The target was a hemerythrin family protein from Bacteroidia.

Target sequence: MIVKWTEELTVKNEKLDAEHQKWIQILNNFYEGLRDNKPKESLLELIQEMYDYTKYHFASEEEYMKSVNYPRLAEHQEKHRYFEGRIKEFYDRINDGKLVVSLEVTNFLKTWLINHIKGEDQQYSAHKG

Starting minibinder sequence: MSEEEIRAIFKELKAKAEAAFDAGDFKKMQKIFETFLEENDSAALRALSFDLMEELMDKMDQQ

The two are predicted to dock like this:
Amino acid sequence: MIVKWTEELTVKNEKLDAEHQKWIQILNNFYEGLRDNKPKESLLELIQEMYDYTKYHFASEEEYMKSVNYPRLAEHQEKHRYFEGRIKEFYDRINDGKLVVSLEVTNFLKTWLINHIKGEDQQYSAHKG
Amino acid sequence: MSEEEIRAIFKELKAKAEAAFDAGDFKKMQKIFETFLEENDSAALRALSFDLMEELMDKMDQQ
């Protein structure tokens, strides 16, 4: 397990917090698949699940940000599209047999997710509409 | 592969990875893990490698 939920990750929104916790669980499942040297097809299923849930969760956040008239929505959306693109890149590398399990991939997924929740997501959480 | 062989191989990985970590050369540390996992098919060595990688990543998060 490479990411743990802690209360410092709260965005003070029960629905979005539950989504963050599930997102963390899916990321940990993908990491465990890499750790366990799962076959390519299993890893593709796990990374696809991560991609699908990431898109679902980002849509939820973006709807929330619209509902409170968050002024930096477009900048936040750019960060969302960037991470979605990186997940797709990892999918393509697994599918092509080119993904080497590395500290870089693991560290990117962990660091981006935690920094995004603790950084950018706190900004919309603090905003008053 | 014997338990003693596994320990000897892992001890070498640990020394190299920790030396790179202590030097602050995280690109070298990443390459050390990548090369090791490419060269070794042992489930035991893979598990030990990931345990070490998690430990070092946790240390990086402590500022």

All structures and outcomes below were computed predictions, untested by experiment.

## Candidate 1

The binder received p.Arg46Phe, p.Asp51Arg and p.Met60Asn in helix 3. Arg46 had hydrogen-bonded to the backbone of target Leu34 and Arg35, Asp51 had formed a salt bridge with that arginine, and Met60 had grazed target Asn107. The variant was predicted to engage the target less strongly than the starting design. No reliable pose emerged, but phenylalanine cannot supply those hydrogen bonds, and Arg51 might have repelled target Arg35.

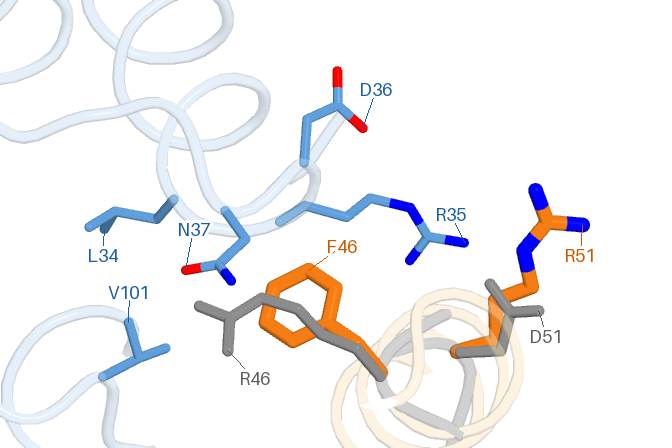
Substitutions p.Arg46Phe and p.Asp51Arg on the earlier pose near target Leu34, Arg35 and Asn37, with old side chains gray, new ones orange and target residues blue. In every panel, a dashed line is a polar contact in that particular model; a bond that most other predictions lack is treated as absent in the text.

## Candidate 2

Substitutions p.Leu37Ile, p.Arg46Lys and p.Asp51His altered the binder's helix 2 contact with target Val101 and the same helix 3 polar contacts. Predicted binding seemed far lower than for the starting design. The placement was uncertain; lysine might have kept arginine's charge without reproducing its hydrogen bonds, while histidine removed the acidic partner of target Arg35.

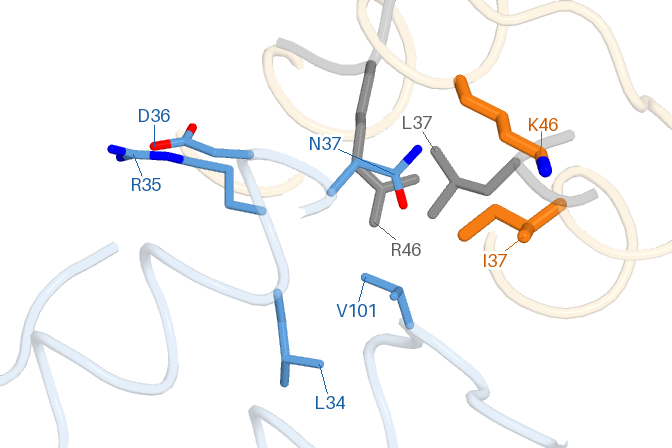
Substitutions p.Arg46Lys and p.Leu37Ile near target Leu34, Arg35 and Val101.

## Candidate 3

Next came p.Glu34Ser, p.Phe50Glu and p.Asp51Tyr. Binder Glu34 had hydrogen-bonded to target Ser102, Phe50 had rested against target Tyr31, Leu34, Arg35 and Val101, and Asp51 had paired with Arg35. The computed verdict was greatly reduced binding. No dependable pose resulted, although a charge would probably have suited this partly hydrophobic patch poorly.

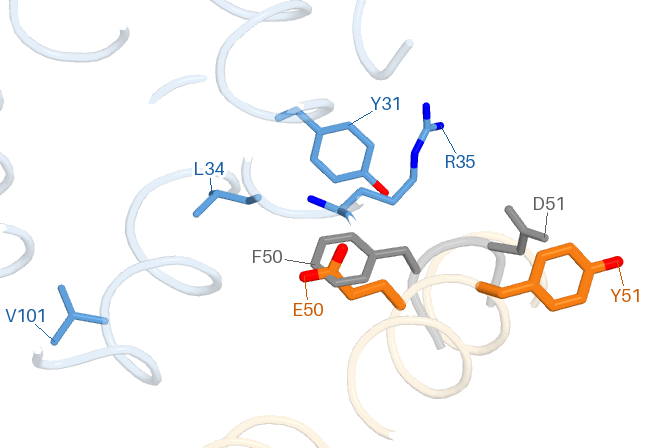
Substitutions p.Phe50Glu and p.Asp51Tyr near target Tyr31, Leu34 and Arg35.

## Candidate 4

This candidate combined p.Gln30Tyr, p.Glu34Asp and p.Met53Val. Binder Gln30 had touched target Leu103 and Glu104, Glu34 had bonded to target Ser102, and Met53 had touched Leu103. Together, the predictions suggested, these might well yield much tighter binding, and the variant became the best design so far.

Tyr30 hydrogen-bonded to target Asn107, and the shorter Asp34 to the backbone of target Leu103 and Glu104, plausibly capping the start of that helix. Val53 retained the Leu103 contact, which binder Phe50 gained and Met57 lost. No substitution could be credited individually.

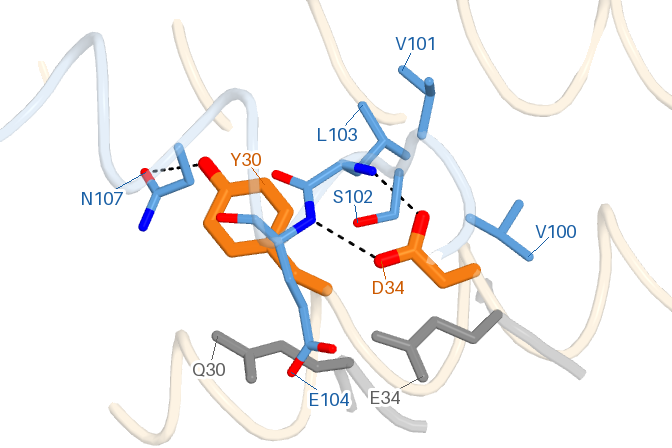
Substitutions p.Glu34Asp and p.Gln30Tyr near target Ser102, Leu103, Glu104 and Asn107.

## Candidate 5

Substitutions p.Tyr30Phe and p.Met57Tyr replaced the binder's hydrogen-bonding partner for target Asn107 and a methionine touching target Ile2. In modelled binding the variant outperformed the best design so far, and both were carried forward.

Phe30 still lay against Asn107, while Tyr57 hydrogen-bonded to it and packed against target Ile2, Asn107 and Lys110. Binder Phe50 gained a backbone hydrogen bond to target Arg35. The broader reach of Tyr57 may have helped, though it was not tested alone.

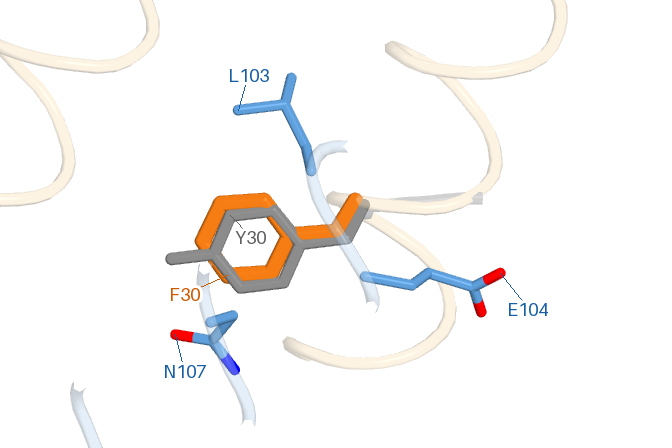
Substitution p.Tyr30Phe near target Leu103, Glu104 and Asn107.

## Candidate 6

Helix 3 received p.Ala47Tyr, p.Asp51Trp and p.Glu54Trp. Binder Ala47 had brushed target Arg35, both acids had formed salt bridges with it, and Glu54 had hydrogen-bonded to target Tyr31. The substitutions were predicted to render the binder far less potent. No credible pose was obtained; bulky neutral rings probably could not replace the charge pairing.

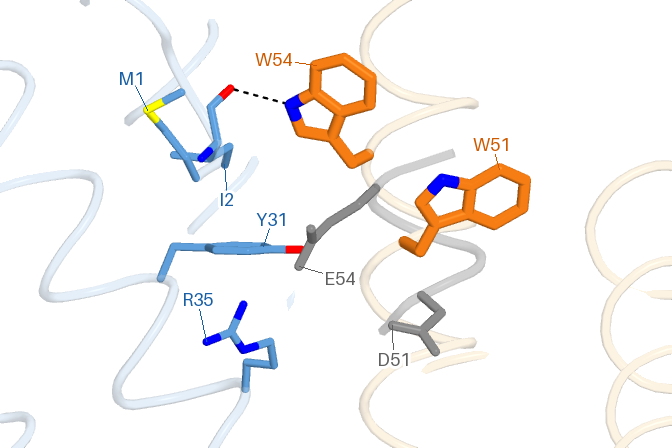
Substitutions p.Glu54Trp and p.Asp51Trp near target Tyr31 and Arg35.

## Candidate 7

Substitutions p.Arg46Trp, p.Phe50Val and p.Glu54Asp changed the binder residues that met target Tyr31, Leu34 and Arg35. The variant was expected to engage the target much less strongly than the best design so far. Its pose was unresolved, but the shorter Val50 and Asp54 may have fallen short of their partners, and tryptophan lacked arginine's flexible, charged tip.

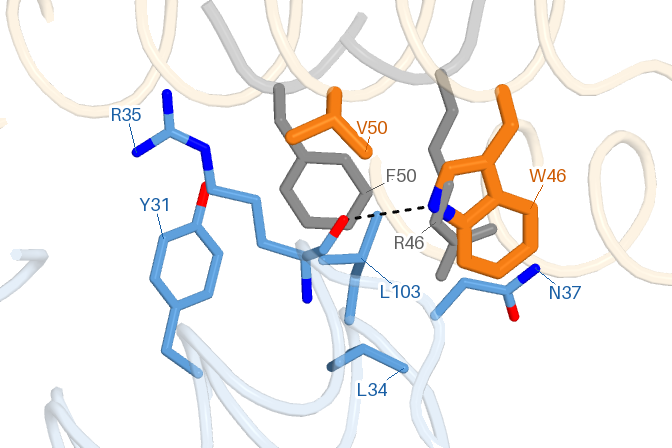
Substitutions p.Arg46Trp and p.Phe50Val near target Tyr31, Leu34, Arg35 and Leu103.

## Candidate 8

Substitutions p.Lys11Ala and p.Lys27Arg affected a helix 1 lysine without lasting target contact and a helix 2 lysine skimming target Glu104. Computed binding seemed about level with the best design so far, which was retained. Contacts were unchanged, suggesting that both positions were peripheral.

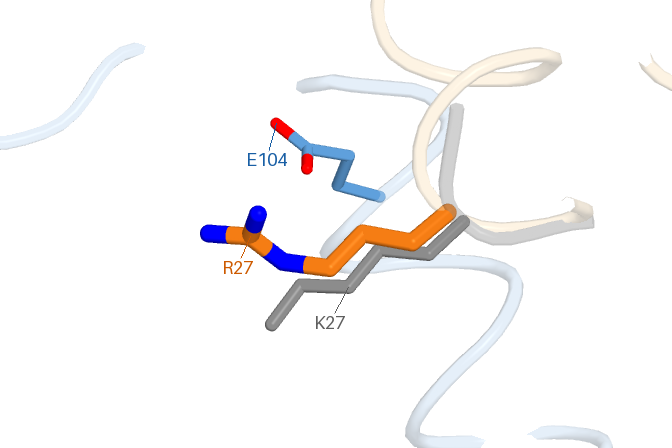
Substitution p.Lys27Arg near target Glu104.

## Candidate 9

Next were p.Lys31Arg and p.Ser49Thr. Binder Lys31 had lightly touched target Glu104, and Ser49 had made no persistent contact. The predicted verdict was essentially unchanged binding, and neither was kept. These conservative exchanges added no contacts, which probably explained the result.

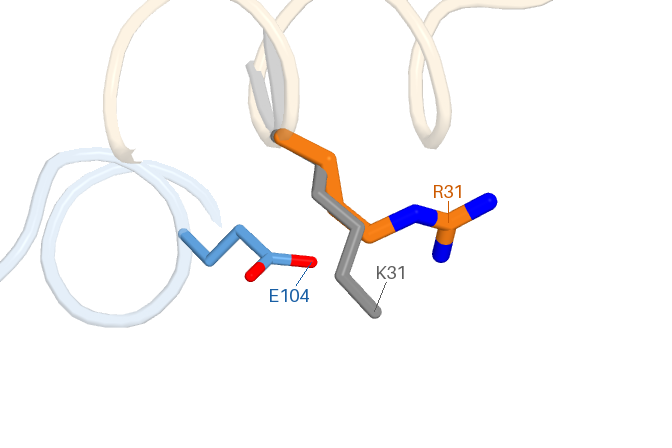
Substitution p.Lys31Arg near target Glu104.

## Candidate 10

This candidate carried p.Asp34Phe and p.Ala47Gln. Binder Asp34 had bonded to the backbone of target Leu103 and Glu104, while Ala47 had grazed target Arg35. By prediction, the variant might well bind less tightly than the best design so far. Phe34 rested on target Val100 and Ser102, and Gln47 hydrogen-bonded to Arg35, gains that apparently did not offset the lost backbone bonds.

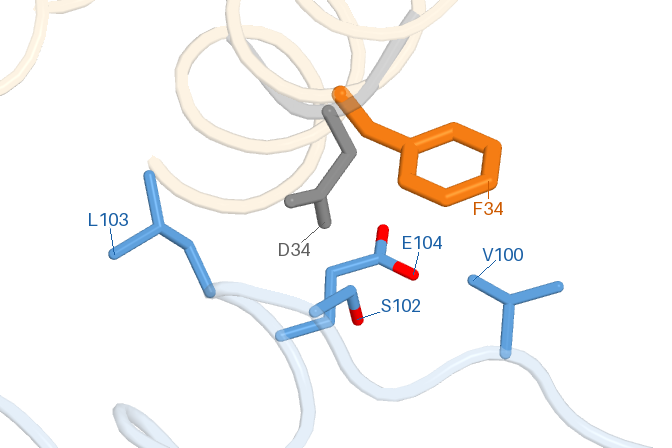
Substitution p.Asp34Phe near target Val100, Ser102, Leu103 and Glu104.

## Candidate 11

Substitutions p.Phe30Tyr, p.Lys31Ala and p.Phe50Leu altered the binder's packing on target Asn107, its slight contact with Glu104, and the ring spanning target Tyr31, Leu34, Arg35 and Leu103. Modelled binding greatly underperformed the best design so far.

Tyr30 regained its Asn107 hydrogen bond and Ala31 lost contact. Leu50 reached only Arg35 and Leu103, and binder Asp34 lost its backbone bond to Glu104. Since Tyr30 had served in candidate 4, the smaller Leu50 was the likelier cause.

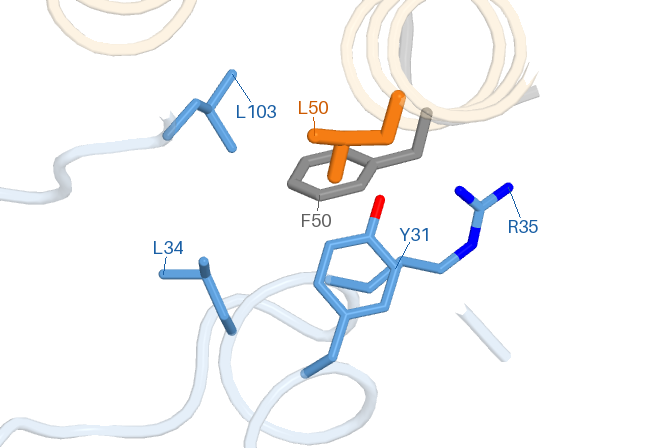
Substitution p.Phe50Leu near target Tyr31, Leu34, Arg35 and Leu103.

## Candidate 12

Substitutions p.Phe50Asp and p.Tyr57Leu replaced the same binder ring and the tyrosine bonded to target Asn107. They were predicted to render the binder much less potent. The pose shifted: Asp50 bonded to target Tyr31 and Arg35 but left Leu34 and Leu103, while Leu57 lost Asn107. New polar contacts evidently did not compensate for the aromatic packing.

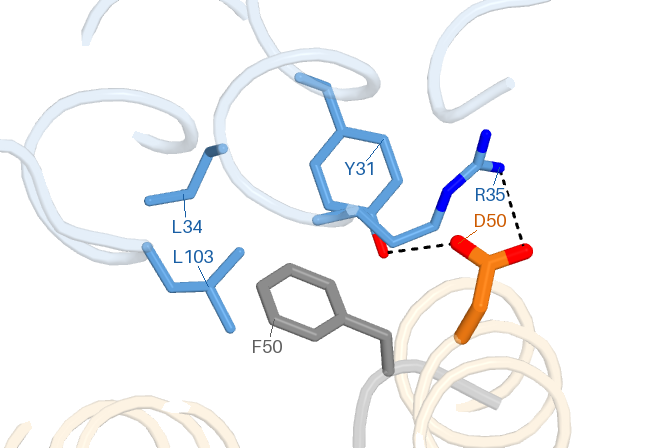
Substitution p.Phe50Asp near target Tyr31, Leu34, Arg35 and Leu103.

## Candidate 13

Helix 2 received p.Phe30Glu and p.Asp34Glu, where the binder had packed on target Asn107 and bonded to the Leu103 and Glu104 backbone. The variant was computed to engage the target far less strongly than the best design so far.

Glu34 kept those bonds but left target Ser102. Glu30 hydrogen-bonded to Asn107, while binder Tyr57 lost its own bond there and its packing on target Lys110. An extra acid near target Glu104 may also have been unfavorable.

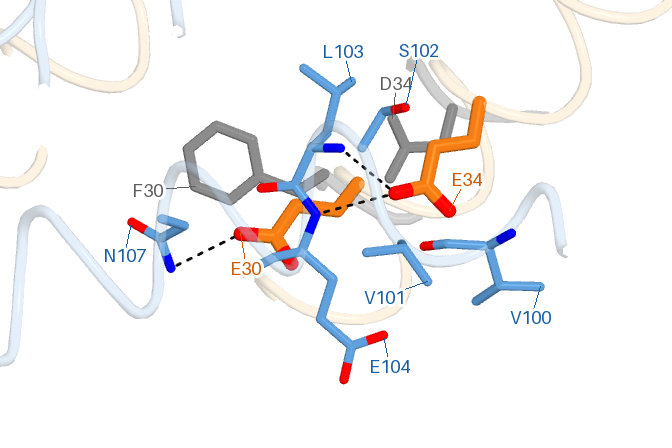
Substitutions p.Asp34Glu and p.Phe30Glu near target Ser102, Leu103, Glu104 and Asn107.

## Candidate 14

This candidate joined p.Asp34Glu, p.Leu37Lys and p.Phe50Leu. All three original binder residues had touched target Leu103, Leu37 only marginally. Predicted binding seemed far lower than for the best design so far. The binder moved, leaving Glu34 against target Lys98, Leu99 and Val100, Lys37 against Leu99, and Leu50 against only Arg35. Losing the hold around Leu103 probably contributed.

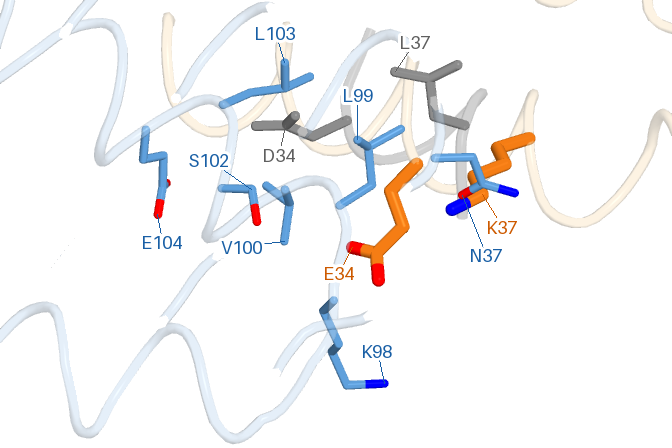
Substitutions p.Asp34Glu and p.Leu37Lys near target Lys98, Leu99, Val100 and Leu103.

## Candidate 15

Next came p.Lys31Arg, p.Phe33Met and p.Lys59Arg. Binder Lys31 had brushed target Glu104, Phe33 had packed against target Leu103, and Lys59 had lacked stable contact. The modelled verdict was reduced binding. Arg31 formed a salt bridge with Glu104 and Arg59 remained unengaged, but Met33 scarcely reached Leu103. As Arg31 had been tolerated in candidate 9, the lost ring was the likelier explanation.

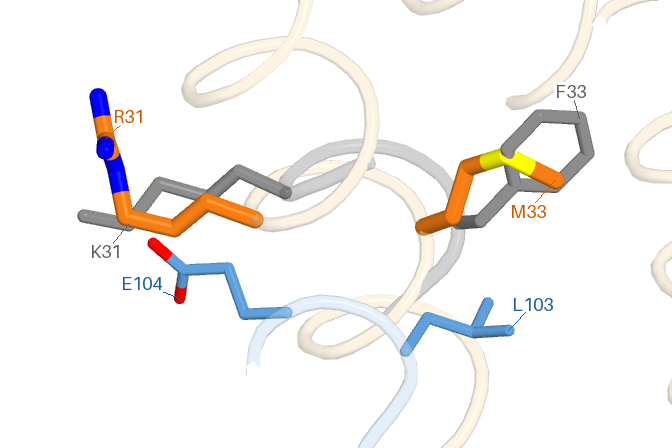
Substitutions p.Lys31Arg and p.Phe33Met near target Leu103 and Glu104.

## Candidate 16

Substitutions p.Asp34Glu, p.Arg46Asn and p.Phe50Leu changed both binder side chains that bonded to target backbone, at Leu103–Glu104 and Leu34–Arg35, and the ring between those sites. The predictions indicated that the variant might well bind much less tightly than the best design so far. No trustworthy pose emerged, so the contacts could not apportion the loss.

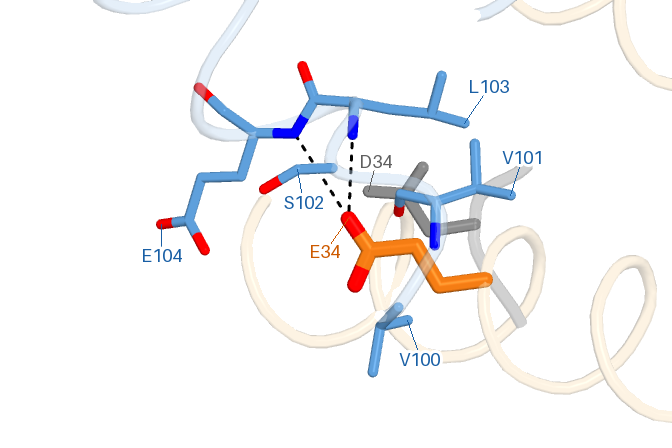
Substitution p.Asp34Glu near target Ser102, Leu103 and Glu104.

## The final design and the target's preferences

Candidate 5 was the best overall, with a confidently modelled interface and far stronger predicted binding than the start. It carried p.Gln30Phe, p.Glu34Asp, p.Met53Val and p.Met57Tyr.

Final sequence: MSEEEIRAIFKELKAKAEAAFDAGDFKKMFKIFDTFLEENDSAALRALSFDLVEELYDKMDQQ

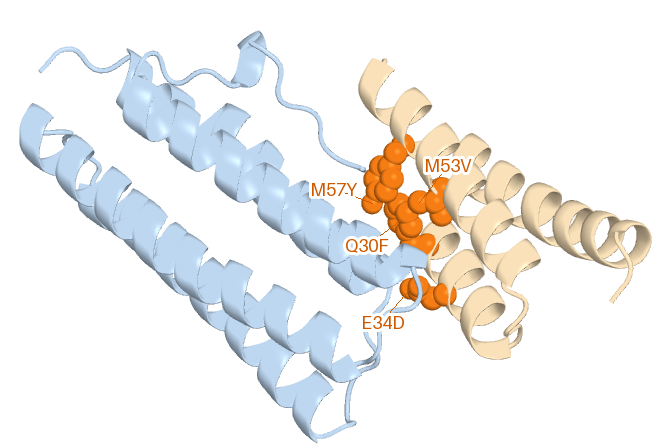
The final complex, with the target pale blue, the binder pale orange and side chains differing from the start as orange spheres.

Although substitutions were always tested in groups, the predictions favored a hydrophobic center, with binder Phe50 spanning target Tyr31, Leu34, Arg35 and Leu103, and Phe33 and Val53 also covering Leu103. Around it, they favored binder Asp34 and Arg46 bonding to target backbone, and acids at binder positions 51 and 54 pairing with target Arg35. Aromatic residues at binder positions 30 and 57 suited target Asn107, while binder Asp61 paired with target Lys110, though it was never varied.

The predictions disfavored combinations that shrank or charged Phe50, replaced Arg46, Asp34 or Phe33, or removed the acids facing target Arg35. An added hydrogen bond or salt bridge did not make up for such losses.